# Mutating a minibinder against a SUMO-like domain

The target was a Rad60/SUMO-like domain-containing protein from Malvaceae, possibly one domain of the full protein. Its site included an exposed strand and a neighboring helix bearing both hydrophobic and charged side chains.

Target sequence: MTKIKGLSRVKEEDPIVVKVQGQTQANTLNYWMGRNTPLRFLMLDYCERTGAVFEYTRFHVDGLRISSTKTPHDLEMEDGDIIDANSNQSGG

Starting binder, 81 residues: DEEELDSGAAFLIAKSIEIPRGDEAIEYDLAIVRRRGRLYVKIYRDGRLVVETDDVERLRRLFRDDEEAFRRVRRLVEAAQ

The predicted pose of the binder on its target:
């Protein structure tokens, strides 16, 4: 009750814009986010807006699959960097 | 800033929060996002969207056991506008 540590600021310091590039140009979205924000927020929003199923969607930076718990800081990302998104569906 | 985004979103705040439910604390993900000039509060449980709303008062039921947490969220939303 007396400690207010970890209170987030309204604006993130040193934010970046990350481009998420899907399998088609129509599924390309831009995200403004802090460098210490877990990428799961970006991944979830991307799937919601593109209609992808989160459990079947994989995200890559420079060809390496990234975990949803990583942050732009963890991956040493810079403003304008691109995340590739691929939906992997088992189909008939 | 965030007005330069034609698609996608600006994450103004994105973090985990704990909300009491009886004898336990349930962990949620909270995001305050701006999309095409409108501000939304998004809350997730276990990777599933629980609520997305531009009216923060709709969150009172979720925070009914922690009025201070509700007021913190409301202050954050107000500061982001």
């Amino acid at each position: 009750m007396t400690k207010i540590k970890g209170l987030s600021r309204v604006k993130e310091e040193d934010p970046i814009v990350v481009k998420v590039q899907g399998q088609t140009q129509a599924n390309t979205l831009n995200y403004w986010m802090g460098r210490n924000t877990p990428l799961r927020f970006l991944m979830l929003d991307y799937c919601e807006r593109t209609g992808a199923v989160f459990e079947y969607t994989r995200f890559h930076v420079d060809g390496l699959r990234i975990s949803s718990t990583k942050t732009p800081h963890d991956l040493e990302m810079e403003d304008g960097d691109i995340i590739d998104a691929n939906s992997n569906q088992s189909g008939g | 800033d965030e007005e330069e985004l034609d698609s996608g979103a600006a994450f103004l705040i994105a973090k985990s929060i704990e909300i009491p439910r009886g004898d336990e604390a349930i962990e949620y993900d909270l995001a305050i996002v701006r999309r095409r000039g409108r501000l939304y509060v998004k809350i997730y449980r276990d990777g599933r969207l629980v609520v997305e709303t531009d009216d923060v008062e709709r969150l009172r039921r979720l925070f009914r056991d922690d009025e201070e947490a509700f007021r913190r969220v409301r202050r954050l939303v107000e500061a982001a506008q």

All structures, gains, losses and neutral results below were computed rather than measured. Initially, binder A9 and F11 paired through their backbones with target N30 and W32, and the F11 ring lay against target Y31, M33, F41 and L42. Each mutant was made from, and compared with, the best design so far, the baseline.

## K15->A + A79->E

The modelled interface improved, and this mutant became the baseline. Binder K15 had only grazed target F41, whereas alanine packed against target L7. Binder E79 traded alanine's contact with target V10 for a salt bridge to R9. The binder's first strand also gained backbone hydrogen bonds to target K5, S8 and V10, a plausible source of the gain.

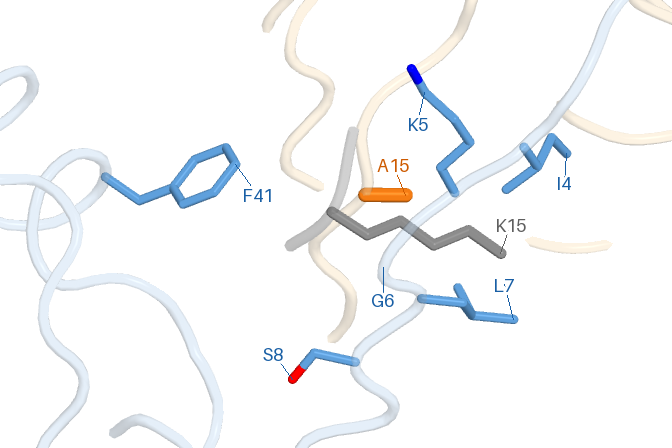
K15->A near target L7 and F41, with the old side chain gray, the new one orange and target residues blue. In every panel, a dashed line is a polar contact in that particular model; the description keeps to bonds found in a majority of the models.

## A9->K + A15->G

This mutant ranked far worse. Binder position 9 lost its backbone bonds to target N30 and W32 and its packing on Y31, while G15 only brushed target L7. Lysine may have been too bulky for the strand pairing, and glycine may have loosened the strand.

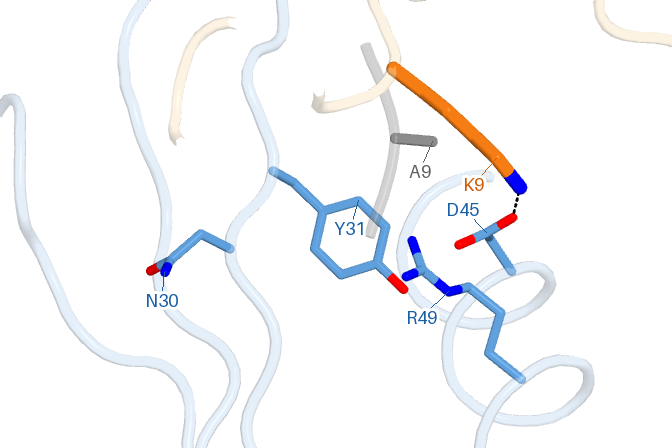
A9->K near target N30 and Y31.

## A15->W + Y44->V

Predicted binding was much weaker. Binder W15 reached target I4 as well as L7. V44 packed on target F41 and L44 but lost tyrosine's contacts with E48. An oversized tryptophan or a short valine could have been responsible.

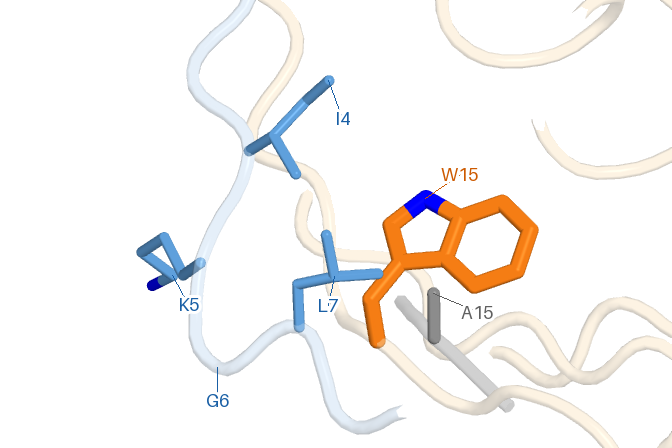
A15->W beside target I4 and L7.

## L5->F + Y44->K

The ranking was essentially unchanged. Binder F5 packed on target V17 and W32, where leucine had only skimmed N30. K44 replaced tyrosine's packing and hydrogen bond with a salt bridge to target E48, perhaps an even exchange.

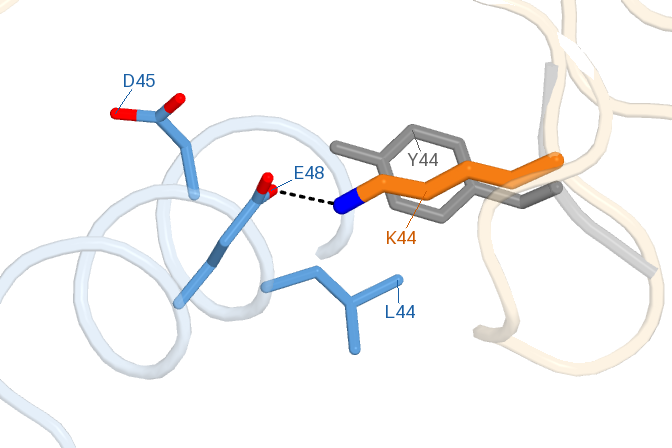
Y44->K near target L44 and E48.

## G8->D + E79->A

The pair was computed to be neutral. Binder D8 kept glycine's backbone bond to target N30, added another hydrogen bond there and touched L29. A79 lost the salt bridge to target R9, which was therefore either dispensable or compensated.

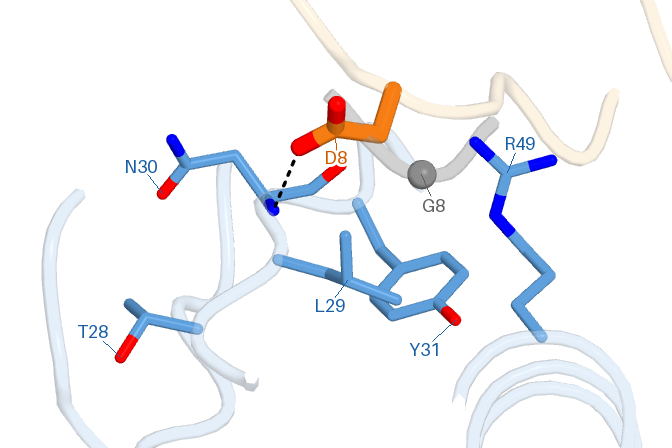
G8->D beside target L29 and N30.

## L5->T + A9->S

The modelled interface deteriorated. Binder T5 lost leucine's marginal contact, while S9 retained alanine's backbone bonds and packing on target Y31. A hydroxyl may have suited that spot poorly, but the contacts offered no clear explanation.

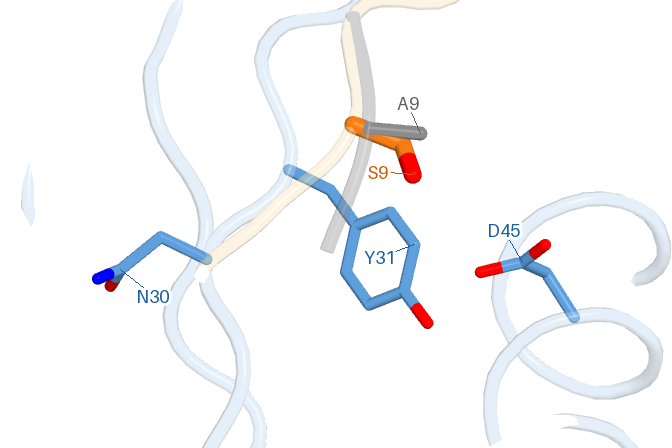
A9->S near target N30 and Y31.

## A15->L + E27->R

Predicted binding held steady. Binder L15 added target I4 to the L7 contact, while R27 turned a salt bridge with target K5 into a pairing of like charges. Extra packing may have offset repulsion.

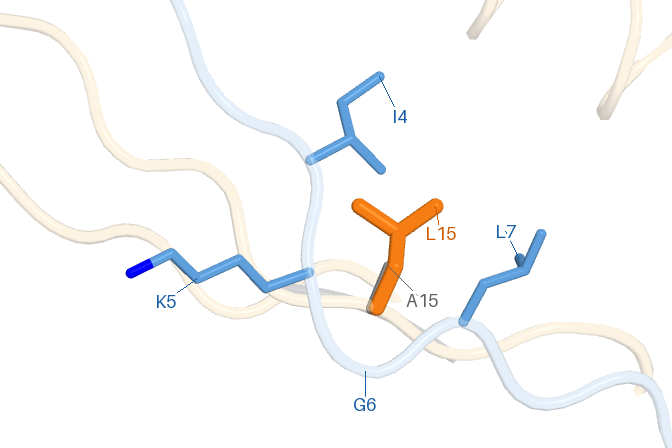
A15->L beside target I4 and L7.

## A15->M + L49->A

This mutant ranked level with the baseline. Binder M15 also packed on target I4 and L7, and A49 gave up most of leucine's contact with target E48. Position 15 appeared to accommodate a longer, flexible side chain.

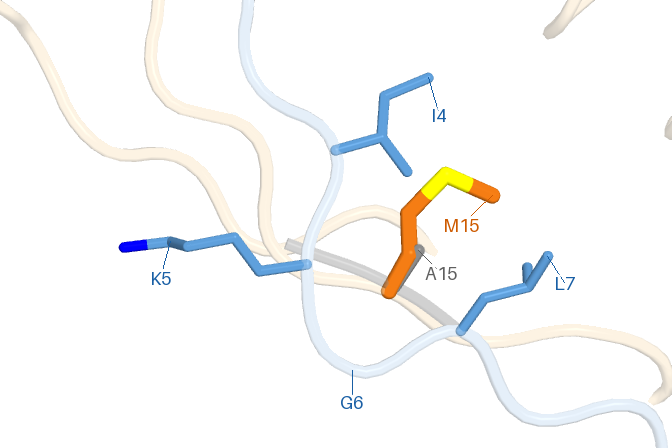
A15->M beside target I4 and L7.

## F11->Y + Y44->H

By the model, this mutant was less likely to bind. Binder Y11 hydrogen-bonded to the backbone of target F41 but lost contact with M33 and L42. Since H44 preserved tyrosine's contacts, the likelier cause was a hydroxyl entering a hydrophobic pocket.

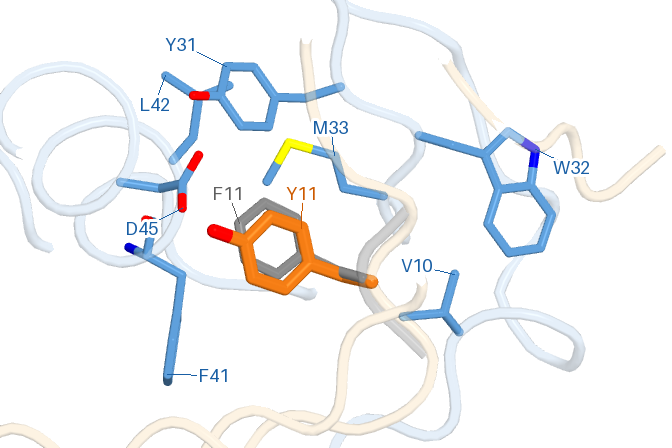
F11->Y among target Y31, M33, F41 and L42.

## F11->N + P20->E

These mutations were computed to be strongly unfavorable. Binder N11 lost nearly all of phenylalanine's packing, the binder shifted, and its A9 came unpaired from the target strand. E20 kept proline's contact with target M1 and added a backbone bond. A small polar residue probably could not anchor the pocket.

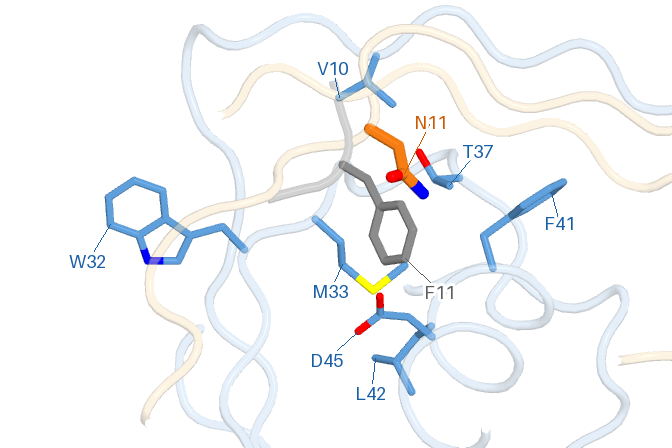
F11->N near target M33, F41 and L42.

## L5->D + Y44->F

The modelled interface neither improved nor deteriorated appreciably. Binder D5 lost a faint contact with target N30. F44 still packed on target L44 and E48 without tyrosine's hydrogen bond, suggesting that bond was not essential.

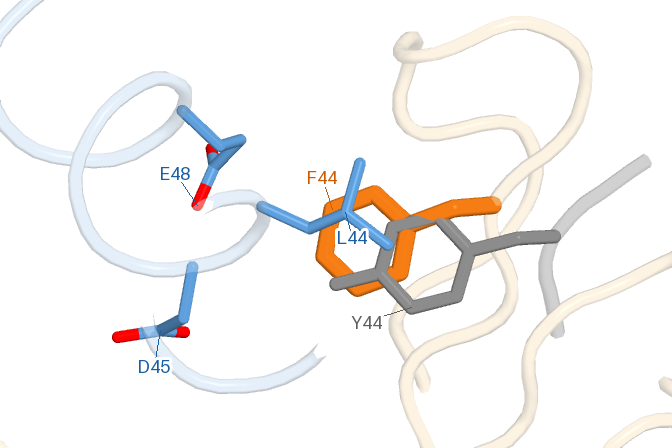
Y44->F beside target L44 and E48.

## L12->Y + L76->F

The ranking barely moved. Binder Y12 kept the backbone bond to target V10 and the packing on W32, and also reached K11. F76, like leucine, rested on target L7. Both positions seemed to have room for a ring.

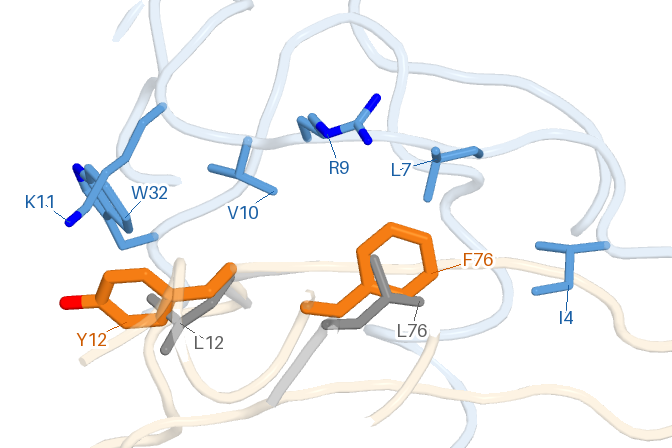
L12->Y + L76->F near target L7, V10, K11 and W32.

## R35->E + E79->I

Predicted binding weakened. Reversing the charge at binder position 35 gained a salt bridge with target R49 but replaced the one to D45 with likely repulsion. I79 lost the bridge to target R9, and binder Y44 disengaged from target E48. Together, these losses may have outweighed the gain.

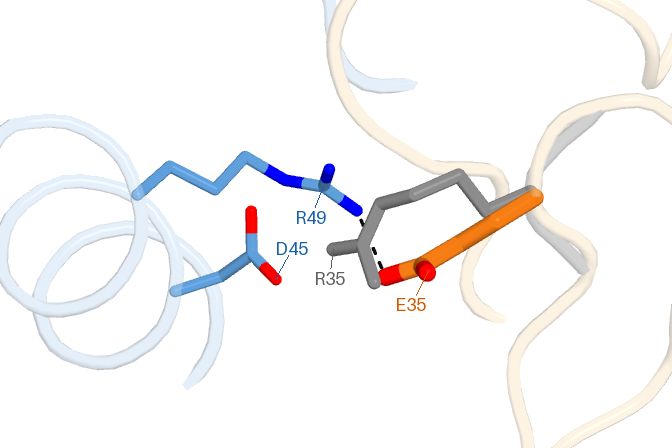
R35->E near target D45 and R49.

## A10->R + F11->I

This mutant ranked better and became the baseline. Binder R10 packed on target W32, as alanine had. I11 gave up target Y31 but kept M33, F41, L42 and the backbone bond to W32. Binder E4 and S7 gained hydrogen bonds to target N30. Isoleucine's preference for strands and arginine's longer reach along W32 may both have helped; their effects were not separated.

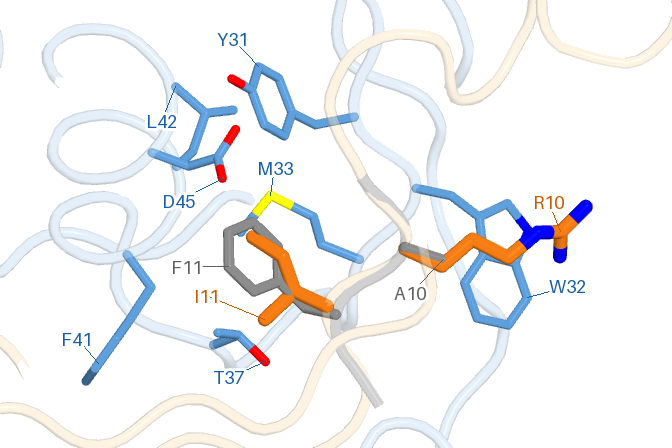
A10->R + F11->I near target W32, M33, F41 and L42.

## L5->D + L12->G

The pair was computed to be unfavorable. Binder D5 lost the packing that leucine now made on target V17. G12 kept its backbone bond but no longer covered target V10 and W32. Because L5->D had appeared in a neutral mutant, albeit on the earlier baseline, glycine was the stronger suspect.

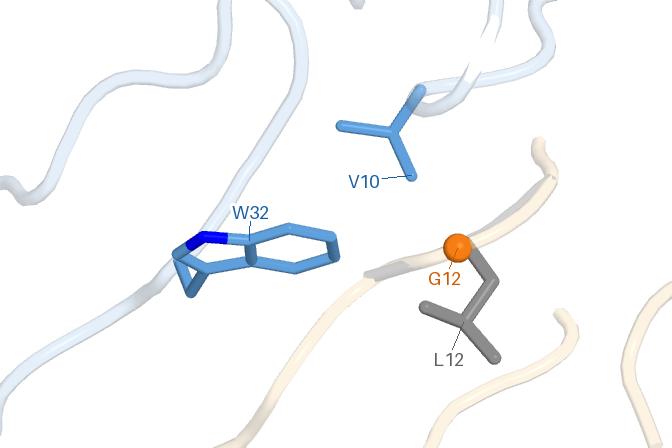
L12->G near target V10 and W32.

## S7->N + R35->I

Predicted binding was about the same. Binder N7 kept the backbone pairing with target N30 and moved serine's other hydrogen bond to the T28 backbone. I35 removed a like charge near target R49 but also most of the packing there, possibly cancelling the benefit.

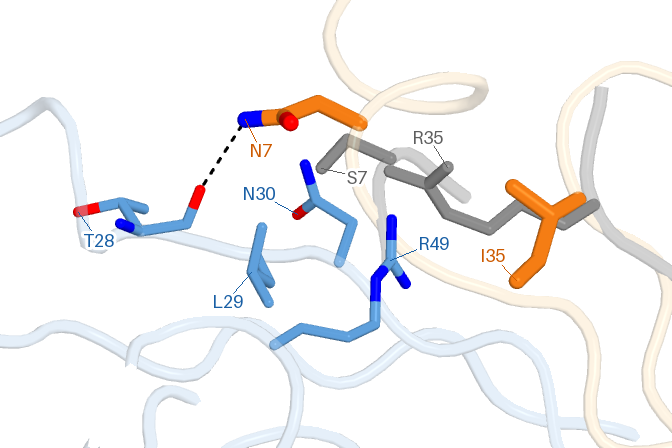
S7->N + R35->I near target T28, N30 and R49.

## L12->G + S16->E

This mutant ranked worse, although binder E16 kept serine's contacts with target K5 and added a salt bridge to R40. G12 again lost the packing on target V10 and W32, supporting the inference that this position needed a side chain.

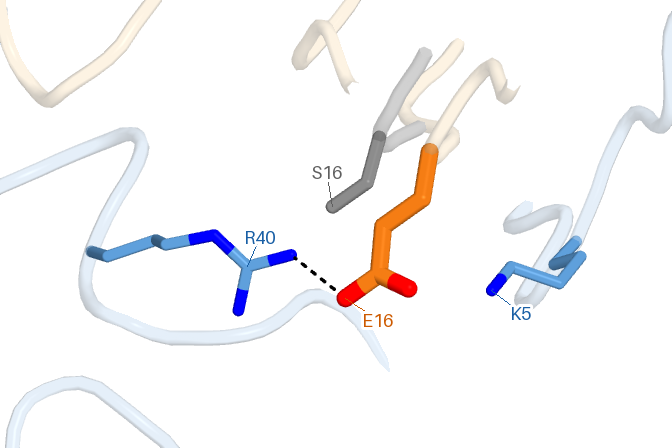
S16->E near target K5 and R40.

## S7->E + R10->V

Binding became less likely, by the model. Binder E7 lost serine's hydrogen bonds to target N30, and binder E4 lost its bond there too. V10 of the binder still packed on target W32, but binder L12 no longer did. Fraying of the strand pairing was a possible cause.

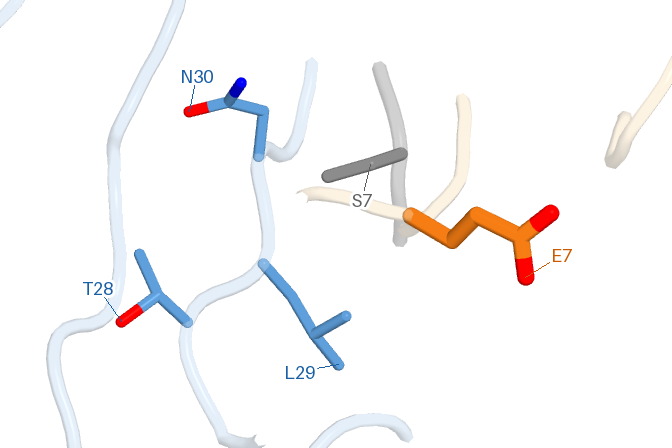
S7->E near target L29 and N30.

## What the predictions favor

The best design overall carried A10->R + F11->I + K15->A + A79->E. It ranked better than the start, and its interface was predicted with confidence.

Final sequence: DEEELDSGARILIAASIEIPRGDEAIEYDLAIVRRRGRLYVKIYRDGRLVVETDDVERLRRLFRDDEEAFRRVRRLVEEAQ

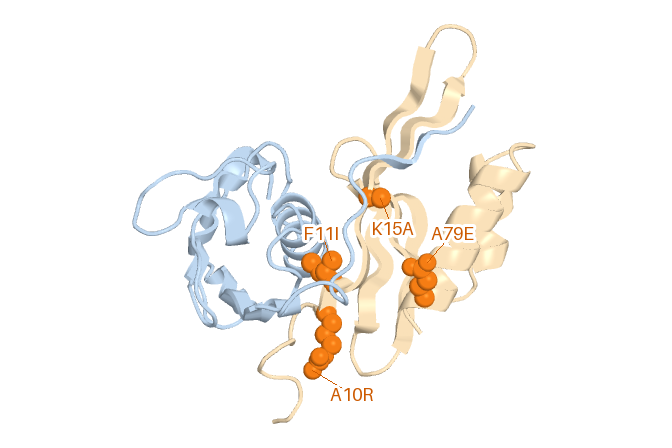
The final complex, with the target pale blue, the binder pale orange and side chains that differ from the start as orange spheres.

The predictions favored a binder strand and adjoining loop that paired with two target segments, N30 to W32 and K3 to V10. Since mutations came in pairs, individual preferences remain inferences.

Binder position 11 suited a hydrophobic anchor, isoleucine or phenylalanine, against target M33, F41 and L42. Position 9 favored alanine beside target Y31, and position 7 serine or asparagine for hydrogen bonding to the target strand. Arginine at 10 and leucine or tyrosine at 12 covered target W32, while alanine, leucine or methionine at 15 fitted target L7. Position 44 accepted tyrosine, phenylalanine or lysine facing target E48. Binder D29, K42 and E79 complemented target R40, D45/E48 and R9, although a new salt bridge did not guarantee stronger predicted binding.

The results argued against polar groups at binder position 11, lysine or serine at 9 and glycine at 12. Less certainly, they disfavored glycine or tryptophan at 15, valine at 44 and glutamate at 7 or 35.